Q: An arginine on one of the target's helices lies between acidic and aromatic side chains of the binder. It belongs to an initiator Rep protein WH1 domain-containing protein from Bacillota, and the binder is an 87-residue miniprotein.

Target sequence: MVYVIIHENGQVEIRLNEDLATHLLGLKNHYTQHLLIDTTKLKSRYSILLYKLMRECDKDKGKSISILQGTPEEFKEWLGAPENYDYNRLKENILKKAVEEINLKIEDMDLEILQGRYGRKVVQVEIHNNWTVQRATQENKEYVESILTHDWLKGDSK

Starting binder: DSVIIDGDKLRVTVDIPLDLSTDDDPDNAEDLRFMAKNIMDNVALMPQIRDVTLIFNFPEQPTPRTIRDLVDTIVTKWRQIVAARNQ

Co-folded model of the target and the binder:
């Protein structure tokens, strides 16, 4: 069953229903739910694709820095970038924008673009996810300590 | 934006940014299609979900073409999911 409801306020509602009675147990997968939540926040296809690639590189669930590594041509292939893009266009129009959107919207990613050169030519690209559980814990502790040690409205006690 | 799962029911609400709401830029149309496809790809990985409600909040009323392309993407994928579950 499929229903489409077009509301006057610019809302489009789509309802999908499977009528078959089945014996399927609800197998909740927190990983799949997390991916859906995060990718729903991302509006560029390049951001969604880069996000998924970075999750595939995260083999220890944030215990260490994750690195996605490849040539400029491999990144163009992985992200579906236009074939005629040189590296500067790939970086400025796709990589930087996707990294910026992910860093703004995804709480457990902190992406950085690094480049390996031979002469002036970029021959290797790395995307580092610098977010780790240890770093996030330390930053949260420092934030809490700064709040606790802040003399609210600095003039109140003096 | 929200994702709510309650038993076999999934409700996804997506707020569409203004620059994706027009149908005269093929790049924006592809991004909108990709968002819809991505949601359905995740639904395919959740076999317990039988009822899906997708709500797309456009800042302005979308054109009939935009609605048709969005619906076609979602329905095509949903039909594939249901067919795969019946095997």
């Amino acid at each position: 069953m499929v229903y489409v409801i077009i509301h006057e306020n610019g809302q489009v509602e789509i309802r999908l229903n499977e009528d078959l009675a089945t014996h399927l147990l609800g197998l909740k997968n927190h990983y799949t739910q997390h991916l859906l939540i995060d990718t729903t926040k991302l509006k560029s296809r390049y951001s969604i694709l880069l996000y998924k690639l970075m999750r595939e590189c995260d083999k220890d669930k944030g215990k260490s820095i994750s690195i996605l590594q490849g040539t400029p041509e491999e990144f163009k292939e992985w992200l579906g970038a236009p074939e005629n893009y040189d590296y500067n266009r790939l970086k400025e129009n796709i990589l930087k924008k996707a990294v910026e959107e992910i860093n703004l919207k995804i709480e457990d990613m902190d992406l950085e673009i690094l480049q390996g050169r031979y002469g002036r030519k970029v021959v290797q690209v790395e995307i580092h996810n610098n977010w780790t559980v240890q770093r996030a814990t330390q930053e949260n502790k420092e934030y809490v300590e700064s709040i606790l040690t802040h003399d609210w409205l600095k003039g109140d006690s003096k | 934006d929200s994702v709510i799962i309650d038993g076999d029911k999934l409700r996804v609400t997506v707020d569409i940014p203004l620059d994706l709401s027009t149908d005269d830029d093929p790049d924006n149309a592809e991004d909108l299609r990709f968002m819809a496809k991505n949601i359905m790809d995740n639904v395919a990985l959740m076999p317990q979900i039988r009822d899906v409600t997708l709500i797309f909040n456009f800042p302005e009323q979308p054109t009939p073409r935009t609605i048709r392309d969005l619906v076609d993407t979602i329905v095509t994928k949903w039909r594939q999911i249901v067919a795969a579950r019946n095997q």

How do they fit together?

A: The binder's first helix lies against the target's helices around that arginine, Arg45. Its third strand pairs with a target strand, and its second helix covers nearby hydrophobic residues. All structures and changes in binding described here are computed, not measured.

Q: The first design changes binder aspartate 1 to glutamine. The aspartate forms a salt bridge with target Lys43. What happens?

A: It ranks far worse than the start. Gln1 only grazes target Thr40, and binder Met35 loses contact with target Lys43. Binder Asp19 picks up a salt bridge to that lysine, but apparently cannot make up for the original pairing.

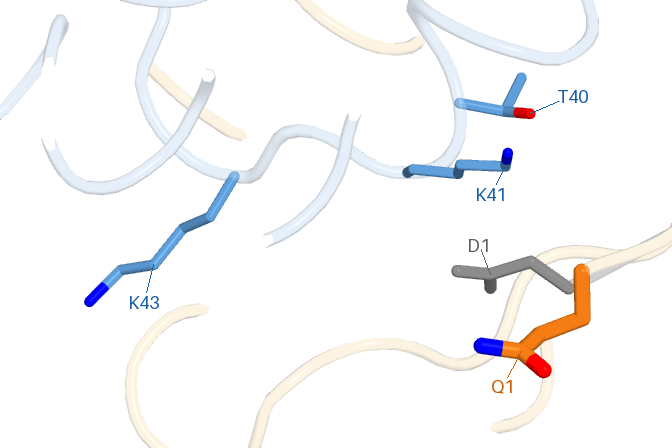
Aspartate 1 to glutamine near target Thr40, Lys41 and Lys43, with the old side chain gray, the new one orange and target residues blue. Here and below, any dashes link polar atoms that lie close in one sampled model; the text goes by what most predictions agree on, which may be fewer bonds.

Q: What about threonine 22 to aspartate, in a binder loop with no steady target contact?

A: The calculation disfavors it. Asp22 also stays clear of the target. Binder Arg50 loses a hydrogen bond to the backbone of target Leu20, but the contacts offer no clear explanation.

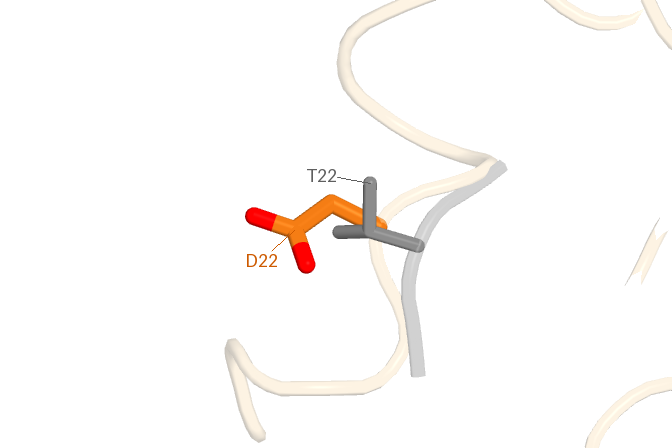
Threonine 22 to aspartate, with no target residue close enough to draw.

Q: Asparagine 42, in the binder's first helix, rests against target Leu36. How does asparagine 42 to phenylalanine fare?

A: It is predicted to improve binding and becomes the best design so far. The ring reaches target Thr32, Leu35, Leu36, Thr39 and Lys52. A large nonpolar side chain probably covers this mostly hydrophobic patch better than a small amide. The hydrogen bond from binder Arg50 to target Leu20 disappears here too, so that bond seems dispensable.

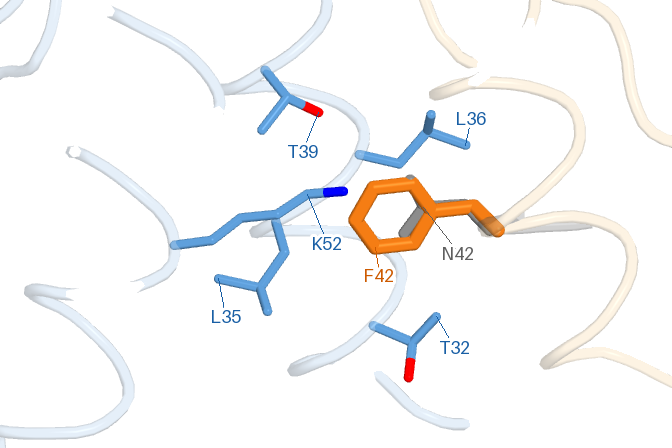
Asparagine 42 to phenylalanine among target Thr32, Leu35, Leu36, Thr39 and Lys52.

Q: With Phe42 kept, take aspartate 1 to glutamate together with methionine 46 to phenylalanine. Binder Asp1 pairs with target Lys43, and loop residue Met46 touches target Thr32.

A: The pair ranks far worse, and the binder has no reliable predicted placement. The longer acid may misalign the salt bridge, or the ring may crowd the loop, but their effects cannot be separated.

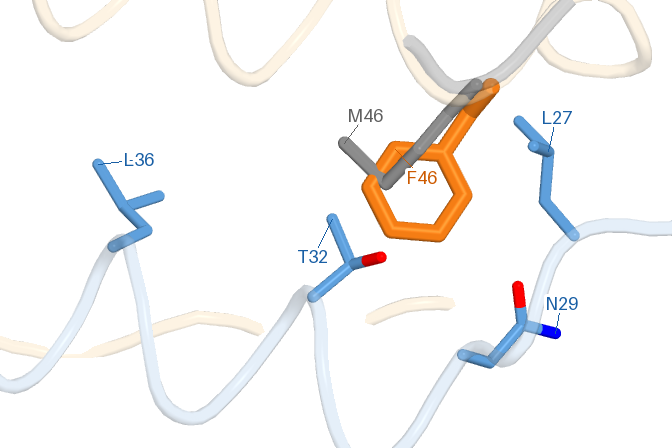
Methionine 46 to phenylalanine near target Leu27, Asn29, Thr32 and Leu36.

Q: Phenylalanine 34, in the binder's first helix, lies against target Arg45, Ile48 and Leu49. What does phenylalanine 34 to glutamate do?

A: It is predicted to impair binding. Glu34 makes no lasting target contact and the binder shifts, losing the contacts of Asp1 and Val3 with target Lys43, Leu36 and Ile37 while reaching target Gln69, Glu126 and Trp152. Despite the nearby arginine, this spot probably needs a nonpolar side chain.

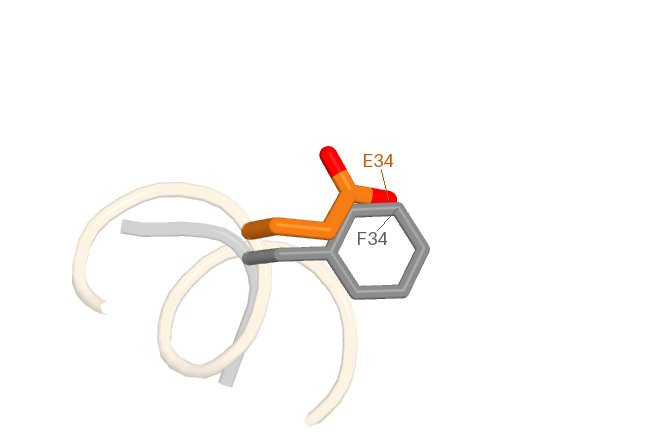
Phenylalanine 34 to glutamate in superimposed binders, with no target residue close enough to draw.

Q: And valine 52 to tyrosine? This residue of the binder's third strand touches target Leu16 and shares a backbone hydrogen bond with it.

A: That design ranks worse. Tyr52 keeps both interactions, and polar contacts appear elsewhere, but binder Phe56 and Val71 lose target Ile14, and binder Ile67 loses target Val12. The bulky ring may loosen the hydrophobic packing along the strand.

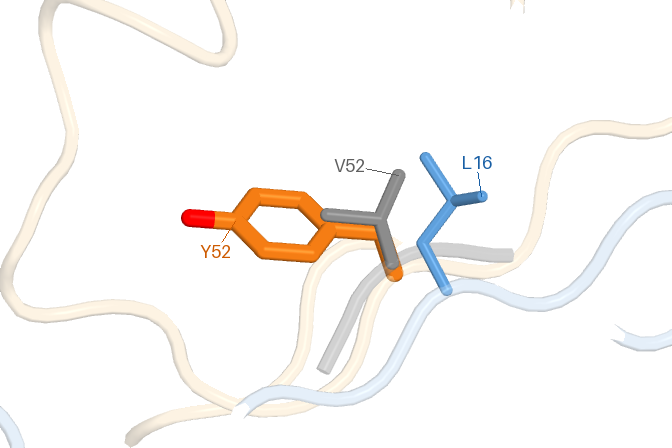
Valine 52 to tyrosine beside target Leu16.

Q: Isoleucine 49 sits in a binder loop without consistent target contact. What comes of isoleucine 49 to valine?

A: The replacement is predicted to be severely damaging, and no dependable pose emerges. Interface contacts do not explain this. Ile49 might support the loop leading into the binder's third strand.

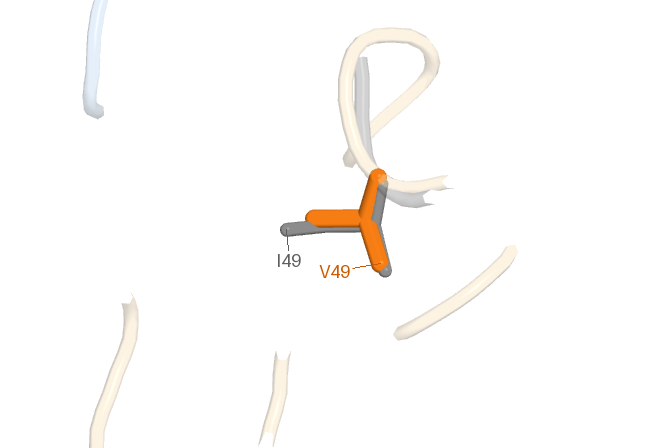
Isoleucine 49 to valine, with no target residue close enough to draw.

Q: How about phenylalanine 34 to isoleucine, where the binder's ring meets target Arg45, Ile48 and Leu49?

A: The calculation strongly disfavors it and cannot place the binder with confidence. Being hydrophobic is evidently not enough. Isoleucine branches close to the backbone, which may suit both the helix and this patch poorly.

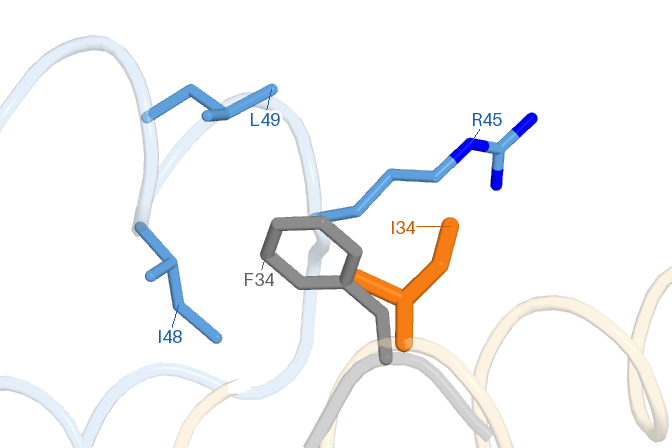
Phenylalanine 34 to isoleucine, overlaid on the earlier pose beside target Arg45, Ile48 and Leu49.

Q: Now combine phenylalanine 42 to methionine with leucine 70 to methionine. Binder Phe42 covers the patch around target Leu36, while Leu70, in the second helix, just brushes target Ile14.

A: Together they rank worse. Met42 touches only target Thr32 and Leu36, and Met70 has no stable target contact. Binder Gln61 loses its hydrogen bonds to the backbone of target His7 and Gly10, and binder Ile67 leaves target Val12. Packing thins in both regions, so either replacement could be responsible.

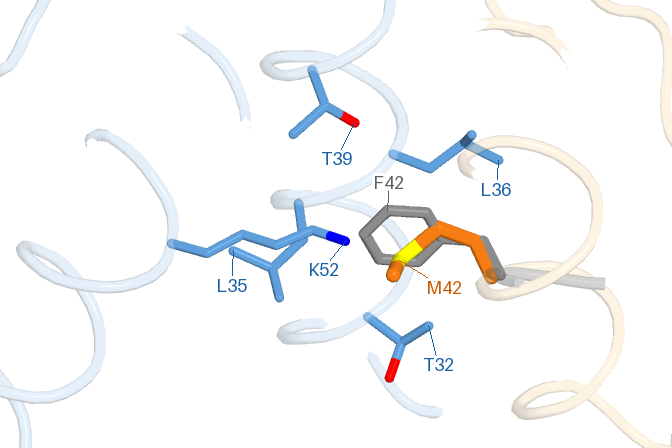
Phenylalanine 42 to methionine near target Thr32, Leu35, Leu36, Thr39 and Lys52.

Q: What about phenylalanine 34 to leucine with arginine 85 to glutamate? Binder Phe34 contacts target Arg45, Ile48 and Leu49, and Arg85, at the end of the second helix, forms a salt bridge with target Glu18.

A: The combination is predicted to be tolerated, ranking about level, and is not kept. Leu34 holds target Arg45 and Ile48, while Glu85 gives up the salt bridge and touches target Leu20. Leucine branches farther out than isoleucine and may fit more easily, though the two replacements could be offsetting each other.

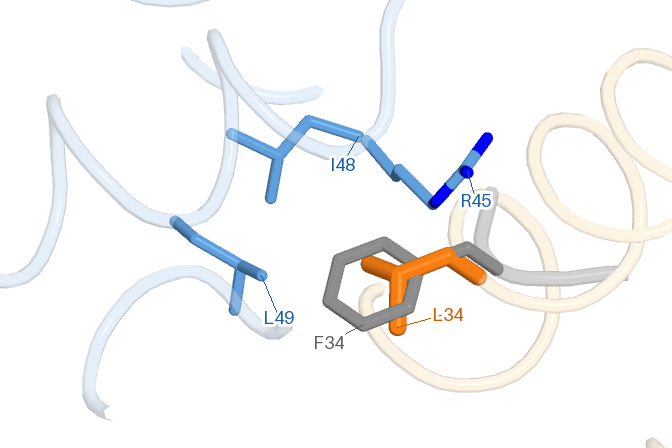
Phenylalanine 34 to leucine beside target Arg45, Ile48 and Leu49.

Q: Threonine 53, on the binder's third strand, leans on target Glu13. How does threonine 53 to serine rank?

A: Far worse than the best design so far. Ser53 only skims target Glu13, Ile14 and Arg15, and binder Gln61 loses its hydrogen bonds to target His7 and Gly10. Threonine's branched side chain favors strands, so removing its methyl group may weaken both local packing and the strand pairing.

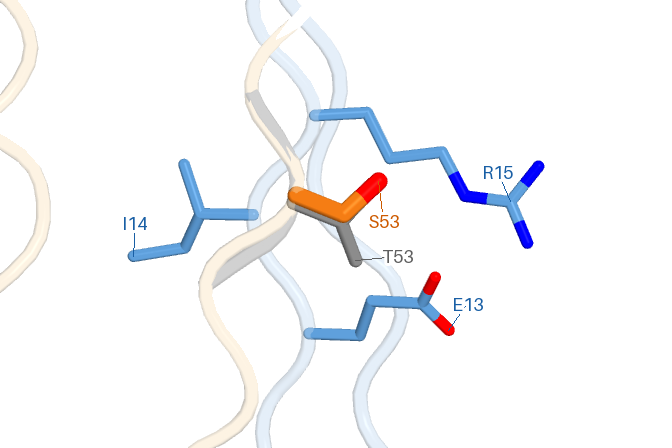
Threonine 53 to serine near target Glu13, Ile14 and Arg15.

Q: Consider arginine 50 to alanine. This binder loop residue makes a backbone hydrogen bond with target Glu18.

A: The calculation favors it, making this the best design so far. Ala50 keeps the bond, which needs no side chain, and binder Leu70 now settles against target Ile14. The arginine side chain seems unnecessary, but the local contacts do not explain the gain.

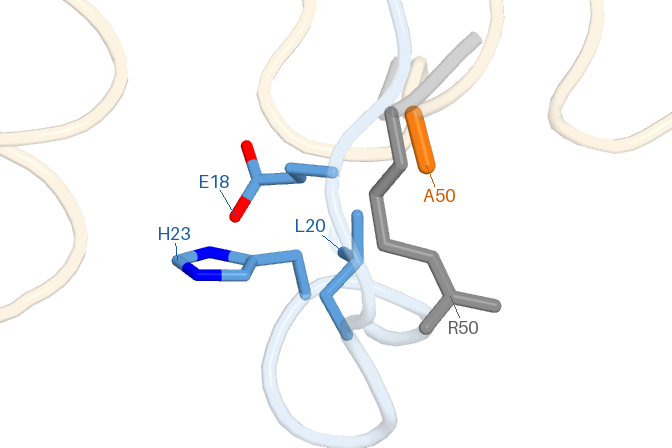
Arginine 50 to alanine near target Glu18, Leu20 and His23.

Q: With Phe42 and Ala50 in place, take phenylalanine 34 to methionine and isoleucine 67 to glutamate. Binder Phe34 meets target Arg45, Ile48 and Leu49, and Ile67, in the second helix, meets target Ile6 and Val12.

A: The ranking is essentially unchanged, and neither is carried forward. Met34 retains target Arg45 and Leu49, Glu67 retains only target Ile6, and some packing on target Ile14 is lost. Flexible, nonpolar methionine can plausibly stand in for the ring, although it is not seen here on its own.

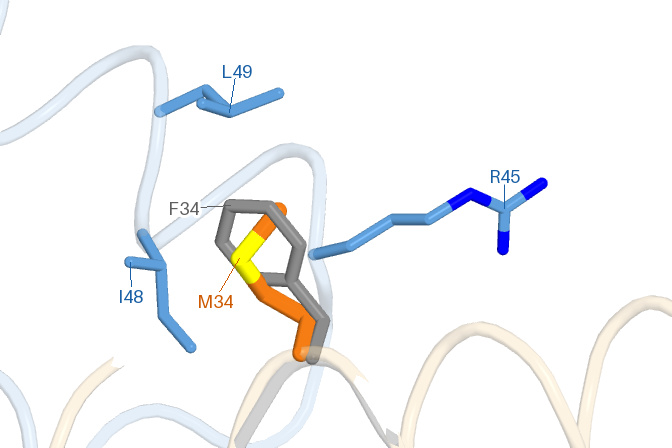
Phenylalanine 34 to methionine beside target Arg45, Ile48 and Leu49.

Q: What follows from leucine 18 to phenylalanine plus phenylalanine 56 to tyrosine? Binder loop residue Leu18 has no steady target contact. Phe56, on the third strand, touches target Ile14 and hydrogen-bonds through its backbone to target Val12.

A: The pair is predicted to be advantageous and gives the new best design so far. Tyr56 preserves both interactions, and Phe18 lightly touches target Lys43. Binder Ile39 gains contact with target Leu36, while binder Leu20 leaves target Lys43. Subtle repacking may be the cause, but neither replacement can be credited alone.

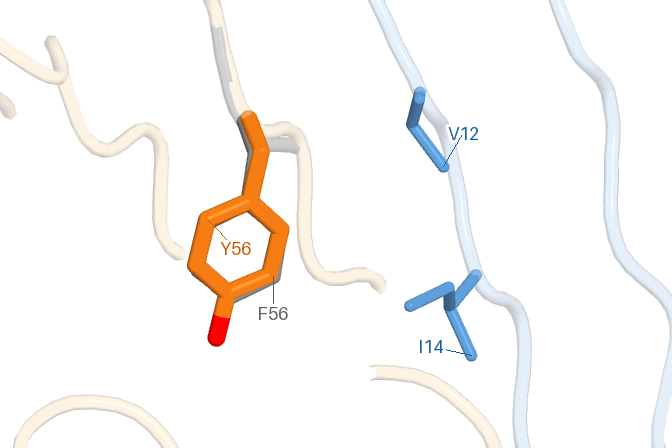
Phenylalanine 56 to tyrosine beside target Val12 and Ile14.

Q: On that design, what does aspartate 27 to glutamate do? In the binder's first helix, Asp27 forms a salt bridge and a backbone hydrogen bond with target Arg45.

A: It is predicted to be tolerated, with no real gain, so Asp27 stays. Glu27 loses the hydrogen bond but keeps the salt bridge, suggesting that charge matters more here than length.

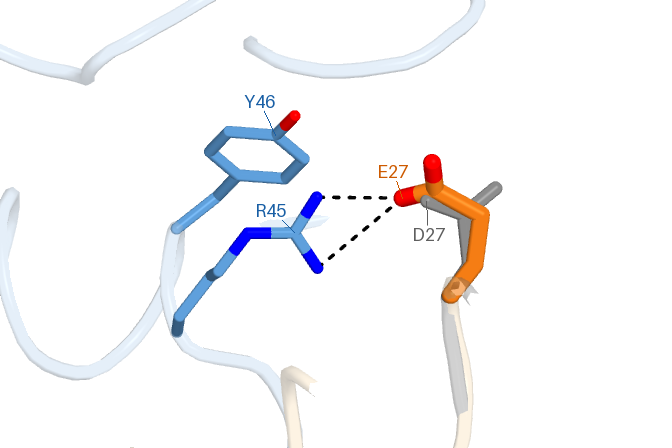
Aspartate 27 to glutamate near target Arg45 and Tyr46.

Q: And alanine 50 to arginine, at the binder position whose backbone bonds to target Glu18?

A: It ranks about the same, and Ala50 remains. The backbone bond persists, and binder Gln61 regains its hydrogen bond to target His7. Alanine's earlier advantage does not recur alongside Phe18 and Tyr56, so it may depend on context.

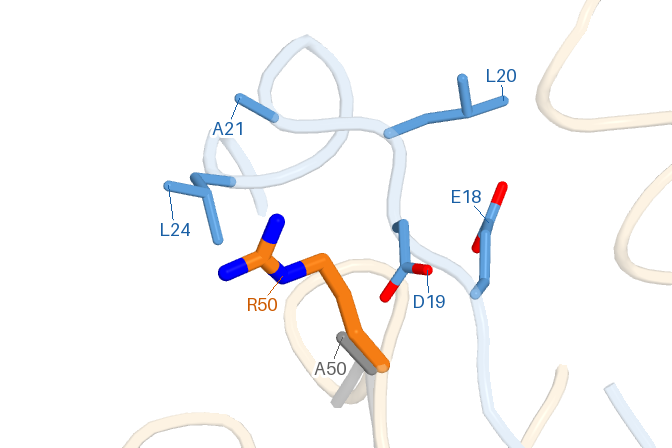
Alanine 50 to arginine near target Glu18, Asp19, Leu20, Ala21 and Leu24.

Q: What about phenylalanine 42 to methionine by itself? The binder's ring touches target Thr32, Leu35, Leu36, Thr39 and Lys52.

A: Predicted binding hardly changes, and Phe42 is retained. Met42 covers target Thr32, Leu35 and Leu36, which may be the part of the patch that counts. This points toward Met70 as the liability in the earlier pair, although the rest of the binder has since changed.

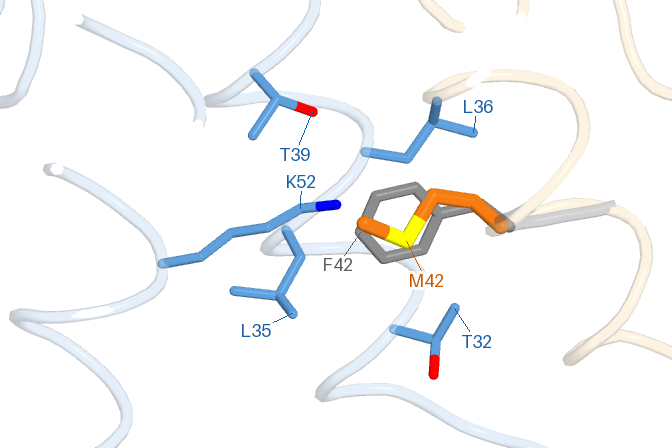
Phenylalanine 42 to methionine among target Thr32, Leu35, Leu36, Thr39 and Lys52.

Q: Which design is best overall?

A: The one combining leucine 18 to phenylalanine, asparagine 42 to phenylalanine, arginine 50 to alanine and phenylalanine 56 to tyrosine. It ranks far better than the start, with a confidently predicted interface.

Final binder: DSVIIDGDKLRVTVDIPFDLSTDDDPDNAEDLRFMAKNIMDFVALMPQIADVTLIYNFPEQPTPRTIRDLVDTIVTKWRQIVAARNQ

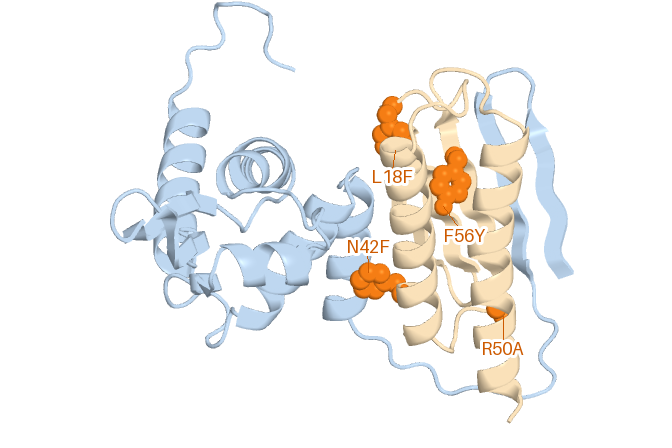
The final complex, with the target pale blue, the binder pale orange and side chains that differ from the start as orange spheres.

Q: So what does this target want from a binder?

A: On the target's helices, the predictions favor hydrophobic cover flanked by acids. Binder position 42 suits phenylalanine or methionine over target Thr32, Leu35 and Leu36. Position 34 suits phenylalanine against target Arg45, Ile48 and Leu49, with leucine and methionine tolerated in paired replacements. Binder Asp1 pairs with target Lys43, while Asp31 and either acid at position 27 pair with target Arg45.

Along the target's strand, the favored designs keep backbone pairing from binder positions 50 to 58, with Val52, Thr53 and an aromatic residue at 56. The binder's second helix adds nonpolar cover over target Val12, Ile14 and Leu16.

The predictions disfavor glutamine at binder position 1, glutamate or isoleucine at 34, tyrosine at 52 and serine at 53. They also disfavor aspartate at 22 and valine at 49, so even loop residues without steady target contact need care.